Substitutions in a nanobody against CesD2

The starting design is a nanobody that lays all three of its CDR loops against strands and loops of CesD2, a protein from Enterobacterales. Every structure and outcome described here is a prediction from a structural model, and none has been verified by measurement.

Target: MVDTFNDEVLNHYLEQKGYTIQKEFLCGSAFFIGWRIETSFFSLAYRLDEQELILCSFEARNQTGLNGPVLSLTRLLEELYHHFSGIKKISAMKSKIGSDSERQKREELFNYFIRKGAVQQETEDGIWFVMNVNS

Starting design: EVQLVESGGGLVQPGGSLTLSCAASGFTIRRHIMAWYRQAPGKKRELVAAIDYRGDTEYMDSVKGRFTISRDNAKNSVYLQMNSLRAEDTAVYYCARISIAELGPDSWGQGTLVTVSS

Predicted structure:
Amino acid sequence: MVDTFNDEVLNHYLEQKGYTIQKEFLCGSAFFIGWRIETSFFSLAYRLDEQELILCSFEARNQTGLNGPVLSLTRLLEELYHHFSGIKKISAMKSKIGSDSERQKREELFNYFIRKGAVQQETEDGIWFVMNVNS
Amino acid sequence: EVQLVESGGGLVQPGGSLTLSCAASGFTIRRHIMAWYRQAPGKKRELVAAIDYRGDTEYMDSVKGRFTISRDNAKNSVYLQMNSLRAEDTAVYYCARISIAELGPDSWGQGTLVTVSS
Repeated sequence: MVDTFNDEVLNHYLEQKGYTIQKEFLCGSAFFIGWRIETSFFSLAYRLDEQELILCSFEARNQTGLNGPVLSLTRLLEELYHHFSGIKKISAMKSKIGSDSERQKREELFNYFIRKGAVQQETEDGIWFVMNVNS
Repeated sequence: EVQLVESGGGLVQPGGSLTLSCAASGFTIRRHIMAWYRQAPGKKRELVAAIDYRGDTEYMDSVKGRFTISRDNAKNSVYLQMNSLRAEDTAVYYCARISIAELGPDSWGQGTLVTVSS
């Protein structure tokens, strides 16, 4: 019985599901800071810090229809924490910038988090949404 | 309130050493990537060194082998050991917190001046 959970295991699973995983770097440098997943619905930068999946950047793609960027991301997140009991927390910082369309998509995502029991936390570095899972 | 306070700058001869310190308050550095930047007169601020929450580091090419970034989560502090200093290292050095959400710096210290001259 071996139950090791880390970003290699997470990324391997995502690649087996057909997702493209790339390294994400600090702007203007070669310093690695996390991973990026690209889909036809969204681009997401993320980091796994022990048992916390941190959503660093969410960029919706121009899509029409019922399965938009937010639904696509929320379904992926649910699949991940259902599959990996090692994910205990999902968190995201509220971004202050972007077009009206980008802000609307982020609000849809945060409404999803709230419906799933996330709490909004005001911190000195911004507003965070934190969802405890697999408890 | 988030604060980053640098110290340890000063005048040093070429070949000398300095240790810069950055004390953080208003947040814990444990979950953050921390970095040192520098700005020489008339130049853009540039990344010198970065350290992530796992202790992995990256350095600009011109300082590799001479500078070492480190962190002490218990003291909520970040350090830059600078050895074999050269005139071109003369600059104001800034500690920065990297925002995960913004994928870049979101907080800076006041800076500490390092002057390398004979």

Numbering runs sequentially along each chain, with no antibody scheme, and residues belong to the binder unless marked as the target's. Ile33, Ala50, Asp52 and Glu58 gather around target Phe31, while Leu47 and Ile98 rest on target Leu26. In CDR3, Ile100 meets target Arg47 and Cys56, and Leu103 meets target Glu24 and Ile33. Tyr53 lies against target Arg47 and Asp49. Salt bridges join Arg31 to target Glu52 and Arg54 to target Asp7. This design is the first incumbent, the best so far, on which the next variant is built.

Variant 1 makes R31H in CDR1 and R97K in CDR3. Arg31 pairs with target Glu52, and Arg97 only grazes target Asp125. Does binding go up, go down or stay flat?

Result: Flat, as predicted by the model, so the incumbent stays. His31 finds no lasting partner, while Lys97 forms a salt bridge with target Asp125. One charge pair may make up for the other.

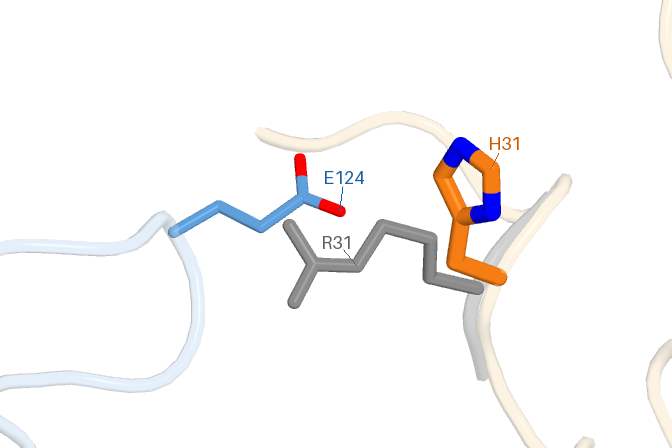
R31H near target Glu124, with the old binder laid onto the new pose, the old side chain in gray, the new in orange and the target in blue. Only one of the repeated predictions is pictured each time, with dashes for its possible hydrogen bonds; the description keeps to bonds found in a majority of the models.

Variant 2 makes M34L in CDR1 with R97L and G104L in CDR3. Met34 has no stable target contact, Arg97 skims target Asp125, and Gly104 skims target Leu26. Would these substitutions tighten or loosen the grip?

Result: Tighten it, in the prediction, and this becomes the incumbent. None of the leucines holds the target steadily. Elsewhere, His32 gains a hydrogen bond to the backbone of target Asp125, Ala101 meets target Ser95, and Glu102 pairs with target Arg106. The benefit may be indirect, through the shape of the loops.

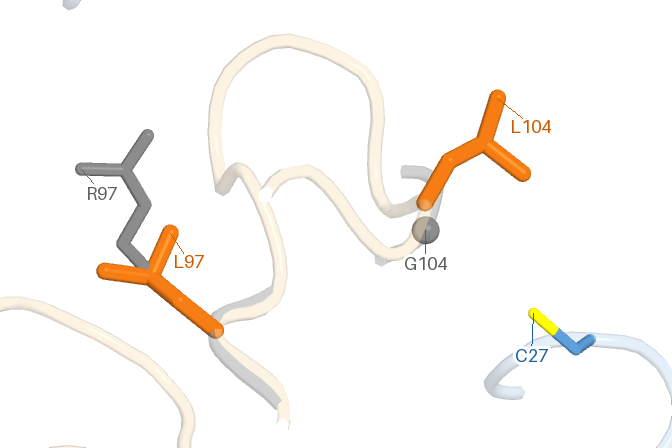
R97L and G104L near target Cys27, with the old binder laid onto the new pose.

Variant 3 makes E58D in CDR2 and L103I in CDR3. Glu58 rests on target Ala30 and Phe31, and Leu103 on target Ile33 and Cys56. Will the target be bound less tightly?

Result: No, more tightly, the model predicts, and both substitutions carry forward. Asp58 keeps target Phe31, and Ile103 meets target Glu24, Ile33 and Ser57. Arg31 adds a salt bridge to target Asp49 and Ala101 reaches target Trp128, though CDR1 gives up some other contacts. Isoleucine's branching may fit these strands better, but neither substitution is tested alone.

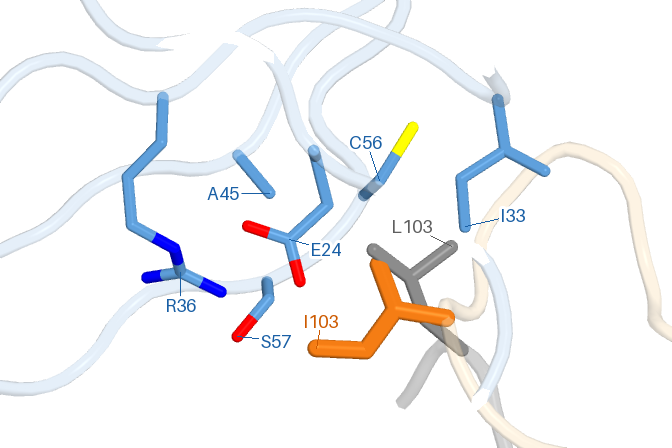
L103I among target Glu24, Ile33, Cys56 and Ser57.

Variant 4 makes R31Y, with A101R and P105V in CDR3. Arg31 pairs with target Asp49 and Glu52, Ala101 sits against target Met93 and Trp128, and Pro105 brushes target Leu26. Is binding up, down or flat?

Result: Predicted to be far down, and the incumbent stays. The model cannot place this binder reliably, so its contacts are unknown. Tyrosine cannot make the salt bridges, and arginine may be too large and polar for alanine's hydrophobic spot.

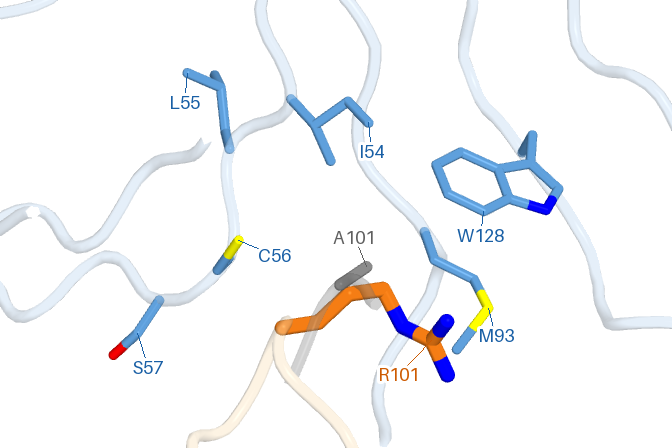
A101R near target Cys56, Met93 and Trp128, with the variant laid onto the earlier pose.

Variant 5 makes T28K and I33W in CDR1 and E102F in CDR3. Thr28 grazes target Glu124, Ile33 touches the target's own Ile33, and Glu102 lies on target Met93 and hydrogen-bonds to target Ser95. Would the grip tighten or loosen?

Result: It is predicted to loosen, and the variant is dropped. Lys28 meets target Glu124, Trp33 spans target Phe31, Ile33 and Arg47, and Phe102 covers target Met93, Ser95 and Ile97. The broader packing does not explain the decline, though losing Glu102's hydrogen bond might contribute.

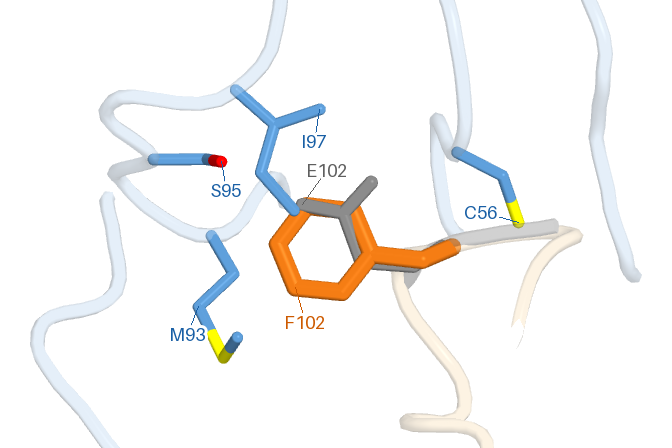
E102F beside target Met93, Ser95 and Ile97.

Variant 6 makes H32R in CDR1 and Y53S in CDR2. His32 lies against target Asp125, and Tyr53 against target Asp49. Will the target be held less tightly?

Result: Yes, far less tightly by prediction, so neither substitution is kept. No dependable binding position emerges. Serine may leave a gap where the ring was, and arginine may be too long despite the nearby acid.

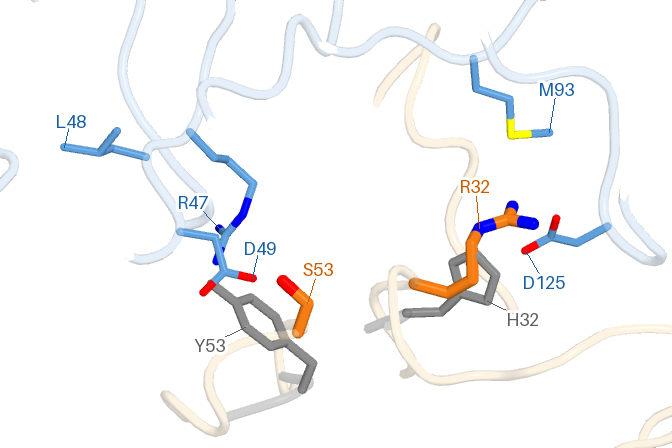
Y53S and H32R with target Arg47, Asp49 and Asp125.

Variant 7 makes I33N and I100L. Binder Ile33 touches target Ile33, and Ile100 now rests on target Ile54 and Trp128. Up, down or flat: where does binding go?

Result: Sharply down in the model, with no trustworthy placement, and the incumbent stands. Asparagine puts a polar amide at a hydrophobic contact, and leucine branches differently from isoleucine. Either could spoil the fit.

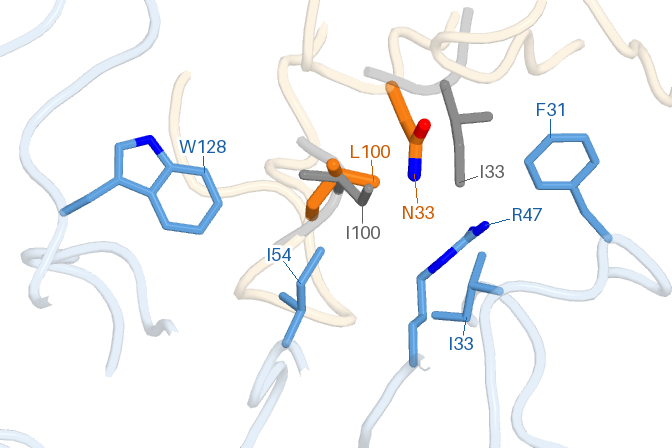
I100L and I33N with target Phe31, Ile33, Ile54 and Trp128.

Variant 8 makes Y53F, with S99G and A101Y in CDR3. Tyr53 contacts target Asp49, Ser99 just reaches target Met93, and Ala101 lies on target Met93 and Trp128. Would this tighten or loosen the hold?

Result: Loosen it greatly, the model predicts, and the variant is set aside. Its position on the target is uncertain. Tyrosine may crowd alanine's site, while glycine could make CDR3 too flexible.

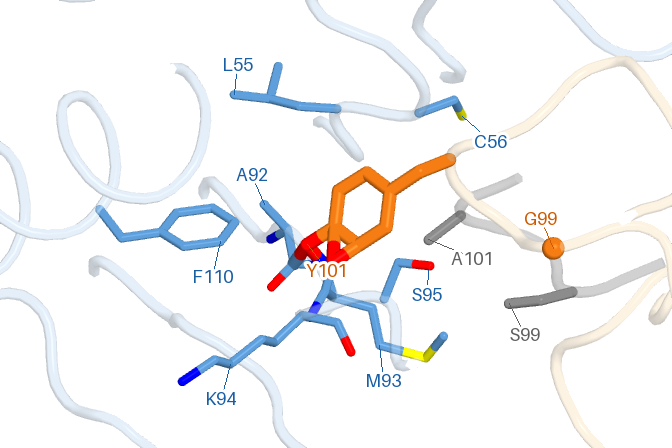
A101Y and S99G near target Cys56, Met93 and Ser95.

Variant 9 makes R31L, with D52S in CDR2. Arg31 bridges to target Asp49 and Glu52, while Asp52 only brushes target Phe31. Will binding be less tight?

Result: Yes, it is expected to be much less tight, and the incumbent remains. The complex cannot be modelled with confidence. Leucine offers the target's acids no opposite charge, a plausible cost, although D52S may share the blame.

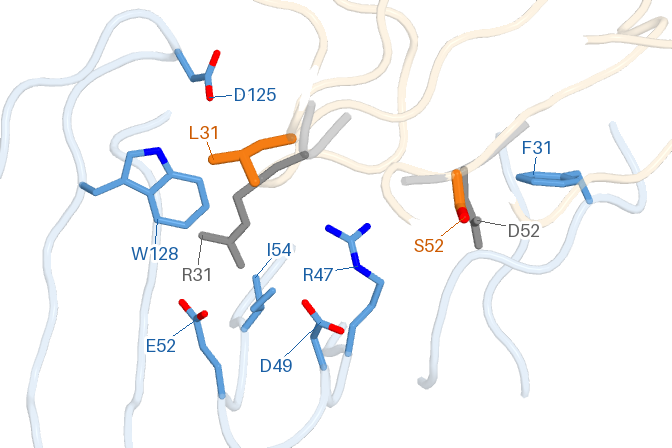
R31L and D52S with target Phe31, Asp49 and Glu52.

Variant 10 makes Y53Q and E102I. Tyr53 leans on target Asp49, and Glu102 touches target Met93 and hydrogen-bonds to target Ser95. Does binding rise, fall or stay flat?

Result: Predicted binding falls, so nothing carries forward. Gln53 hydrogen-bonds to target Arg47, and Ile102 meets target Met93 and Ile97. The bond to target Ser95 disappears, as does Arg31's salt bridge to target Asp49, and these losses may outweigh the gains.

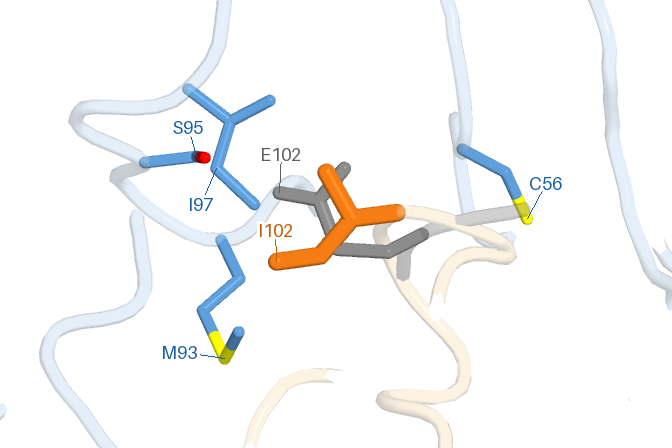
E102I beside target Met93, Ser95 and Ile97.

Variant 11 makes I51F and D52E in CDR2, along with A101Y. Ile51 and Asp52 hardly reach target Phe31, and Ala101 sits against target Met93 and Trp128. Would the grip be tighter or looser?

Result: Far looser by prediction, with no settled pose, and the incumbent stays. Each variant with a large residue at 101 has fared badly, which suggests limited room, though other substitutions always came along.

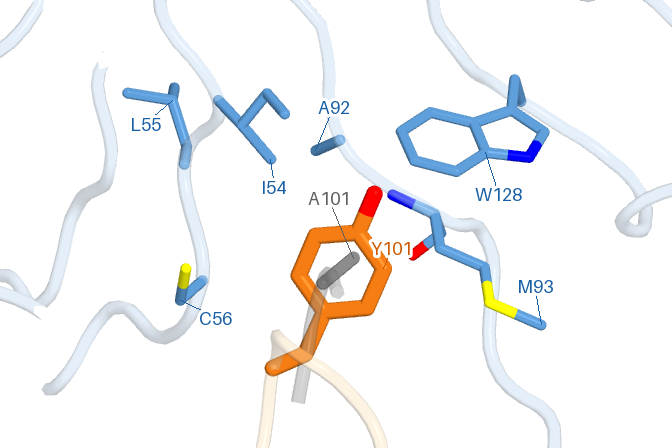
A101Y among target Ile54, Met93 and Trp128.

Variant 12 makes R31W, I33Q and D58I. Arg31 pairs with target Asp49 and Glu52, Ile33 meets target Ile33, and Asp58 meets target Phe31. Will the target be bound less tightly?

Result: Yes, far less tightly in the model, and the variant is discarded. No reliable contacts can be read from it. Removing the charge at 31 and making 33 polar are both plausible causes.

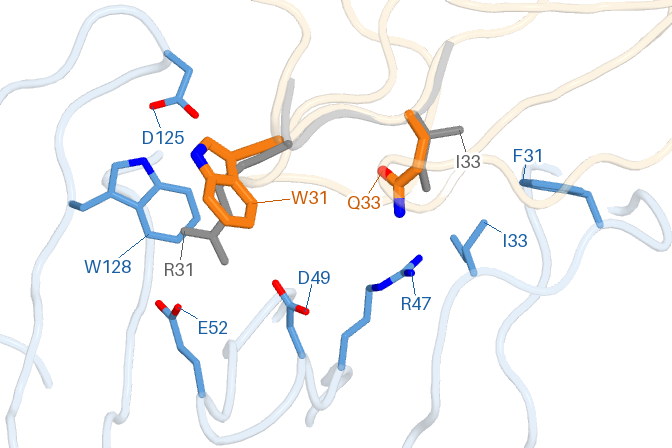
R31W and I33Q near target Ile33, Asp49 and Glu52, with the variant laid onto the earlier pose.

Variant 13 makes R31G and D52S. Arg31 holds target Asp49 and Glu52, and Asp52 skims target Phe31. Is binding up, down or flat?

Result: Computed binding is steeply down, the placement is unclear, and the incumbent holds. Glycine and leucine at 31 both do badly alongside D52S, which points to the missing arginine, the shared serine or both.

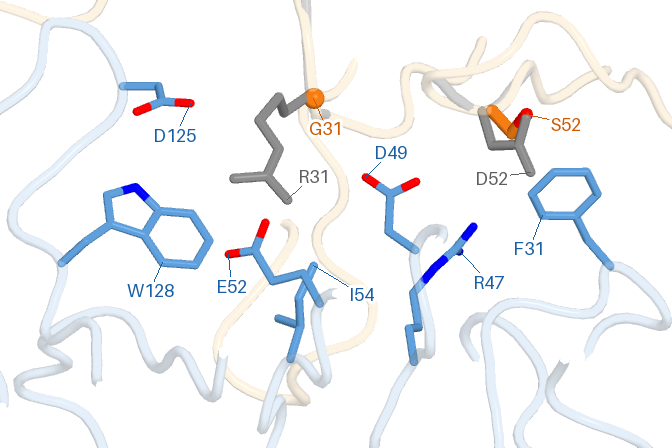
R31G and D52S near target Phe31, Asp49 and Glu52, with the variant laid onto the earlier pose.

Variant 14 makes G26T in CDR1, together with D58Y. Gly26 grazes target Glu124, and Asp58 rests on target Phe31. Would the pair tighten or loosen the grip?

Result: Tighten it, according to the model, making this the incumbent. Thr26 still only grazes target Glu124, while Tyr58 covers target Ala30 and Phe31. An aromatic ring may suit this phenylalanine-bearing loop, but its effect cannot be separated from that of G26T.

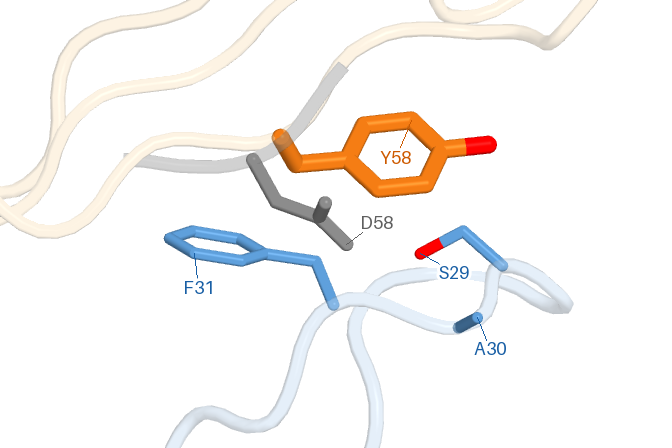
D58Y against target Ser29, Ala30 and Phe31.

Variant 15 makes Y53N and I103K. Tyr53 now has only slight contact with target Arg47 and Asp49, and Ile103 lies on target Glu24, Ile33 and Ser57. Will the target be held less tightly?

Result: No, more tightly by prediction, and the variant becomes the incumbent. Asn53 hydrogen-bonds to target Arg47 and Asp49. Lys103 keeps the packing against target Glu24 and Ile33, adding a salt bridge to that glutamate and a backbone hydrogen bond with target Cys27. The pose shifts: Arg30 pairs with target Glu52, and Arg31 loses its bridge to target Asp49 but settles on target Ile54 and Trp128. Better polar matching at either substituted site could explain the gain.

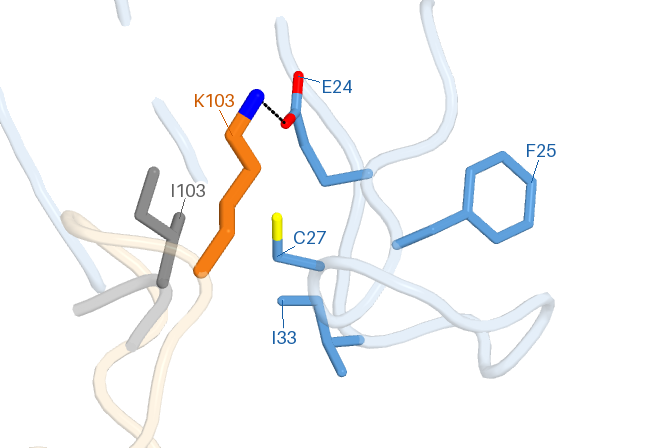
I103K with target Glu24, Cys27 and Ile33, with the old binder laid onto the new pose.

Variant 16 makes Y58D and I100V. Tyr58 covers target Ser29 and Phe31, and Ile100 touches target Ile33, Arg47 and Cys56. Does binding go up, go down or stay flat?

Result: About flat in the prediction, so the incumbent stays. Asp58 retains target Phe31, which Asp52 now also contacts, and Val100 retains target Ile33 and Cys56. The main packing survives, suggesting that the ring at 58 is not essential.

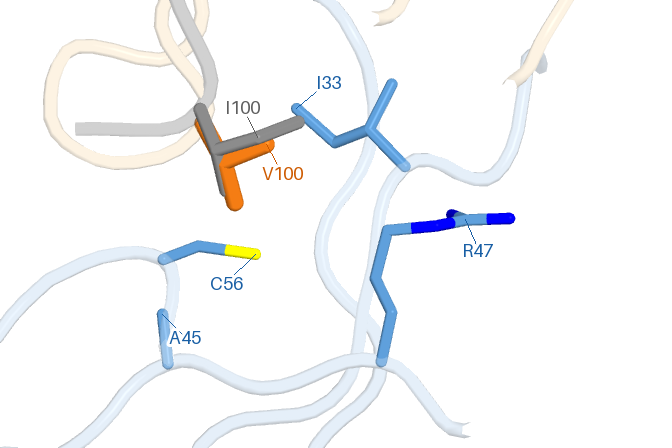
I100V among target Ile33, Ala45, Arg47 and Cys56.

Variant 17 makes R54L and Y58S in CDR2. Arg54 pairs with target Asp7, hydrogen-bonds to the backbone of target Leu48 and lies against target Asp49. Tyr58 covers target Ser29 and Phe31. Would the grip tighten or loosen?

Result: It is predicted to loosen greatly, with no credible pose, and the variant is dropped. Since 58 has tolerated a smaller residue, losing Arg54's polar bonds is the likelier cause.

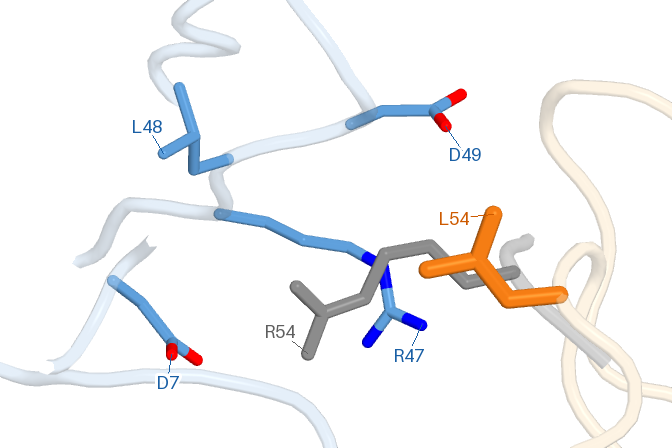
R54L near target Asp7, Leu48 and Asp49.

Variant 18 makes R31E and R54N. Arg31 pairs with target Glu52 and rests on target Ile54, Ser91 and Trp128, while Arg54 engages target Asp7, Leu48 and Asp49. Will binding be less tight?

Result: Yes, far less tight in the model, which finds no convincing placement, and the incumbent stays. Both arginines' salt bridges are forfeited, and Glu31 may repel target Glu52.

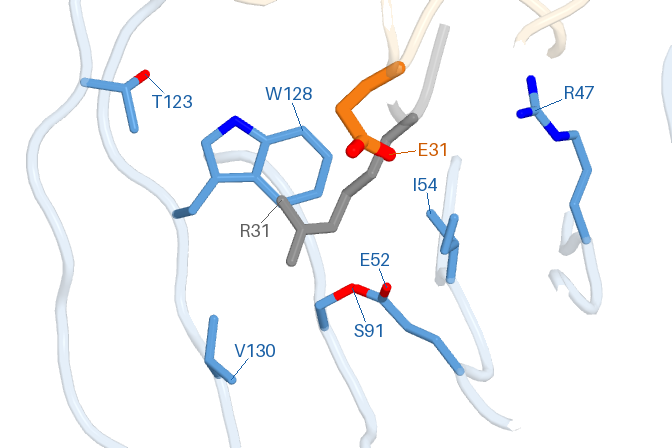
R31E near target Glu52, Ile54, Ser91 and Trp128.

The best design overall is variant 15, predicted to bind far better than the start. Relative to the start, it carries G26T, M34L, Y53N, E58Y, R97L, L103K and G104L.

Final design: EVQLVESGGGLVQPGGSLTLSCAASTFTIRRHILAWYRQAPGKKRELVAAIDNRGDTYYMDSVKGRFTISRDNAKNSVYLQMNSLRAEDTAVYYCALISIAEKLPDSWGQGTLVTVSS

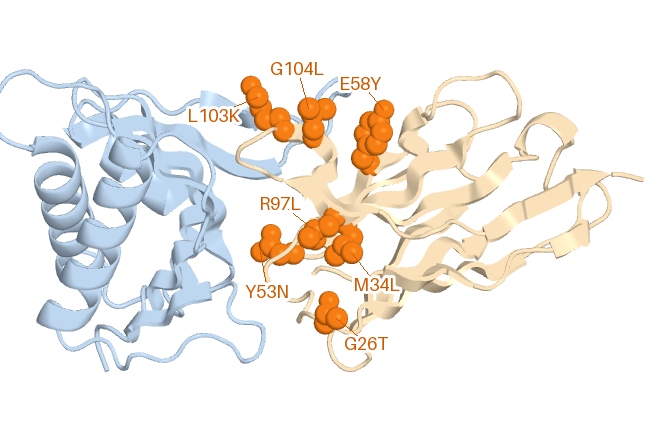
The whole final complex, with the target in pale blue, the binder in pale orange and the side chains that differ from the start as orange spheres.

Against CesD2, the predictions favor hydrophobic packing flanked by positive charges that meet the target's acids. Arg30 and Arg31 pair with target Glu52, Arg54 with target Asp7, and Lys103 with target Glu24. At 53 the favored design has a short amide that hydrogen-bonds to both target Arg47 and Asp49. The packing comes from aliphatic side chains: Ile33 and Ile100 on target Ile33, and Leu47 and Ile98 on target Leu26. Valine appears tolerable at 100, and either tyrosine or aspartate at 58 maintains contact with target Phe31.

The predictions disfavor removing Arg31 or Arg54. The only tolerated loss, R31H, came with a new salt bridge elsewhere. They also argue against polar residues or tryptophan at 33, bulky residues at 101, and hydrophobic replacements for Glu102. Because every variant combines substitutions, each of these preferences remains an inference.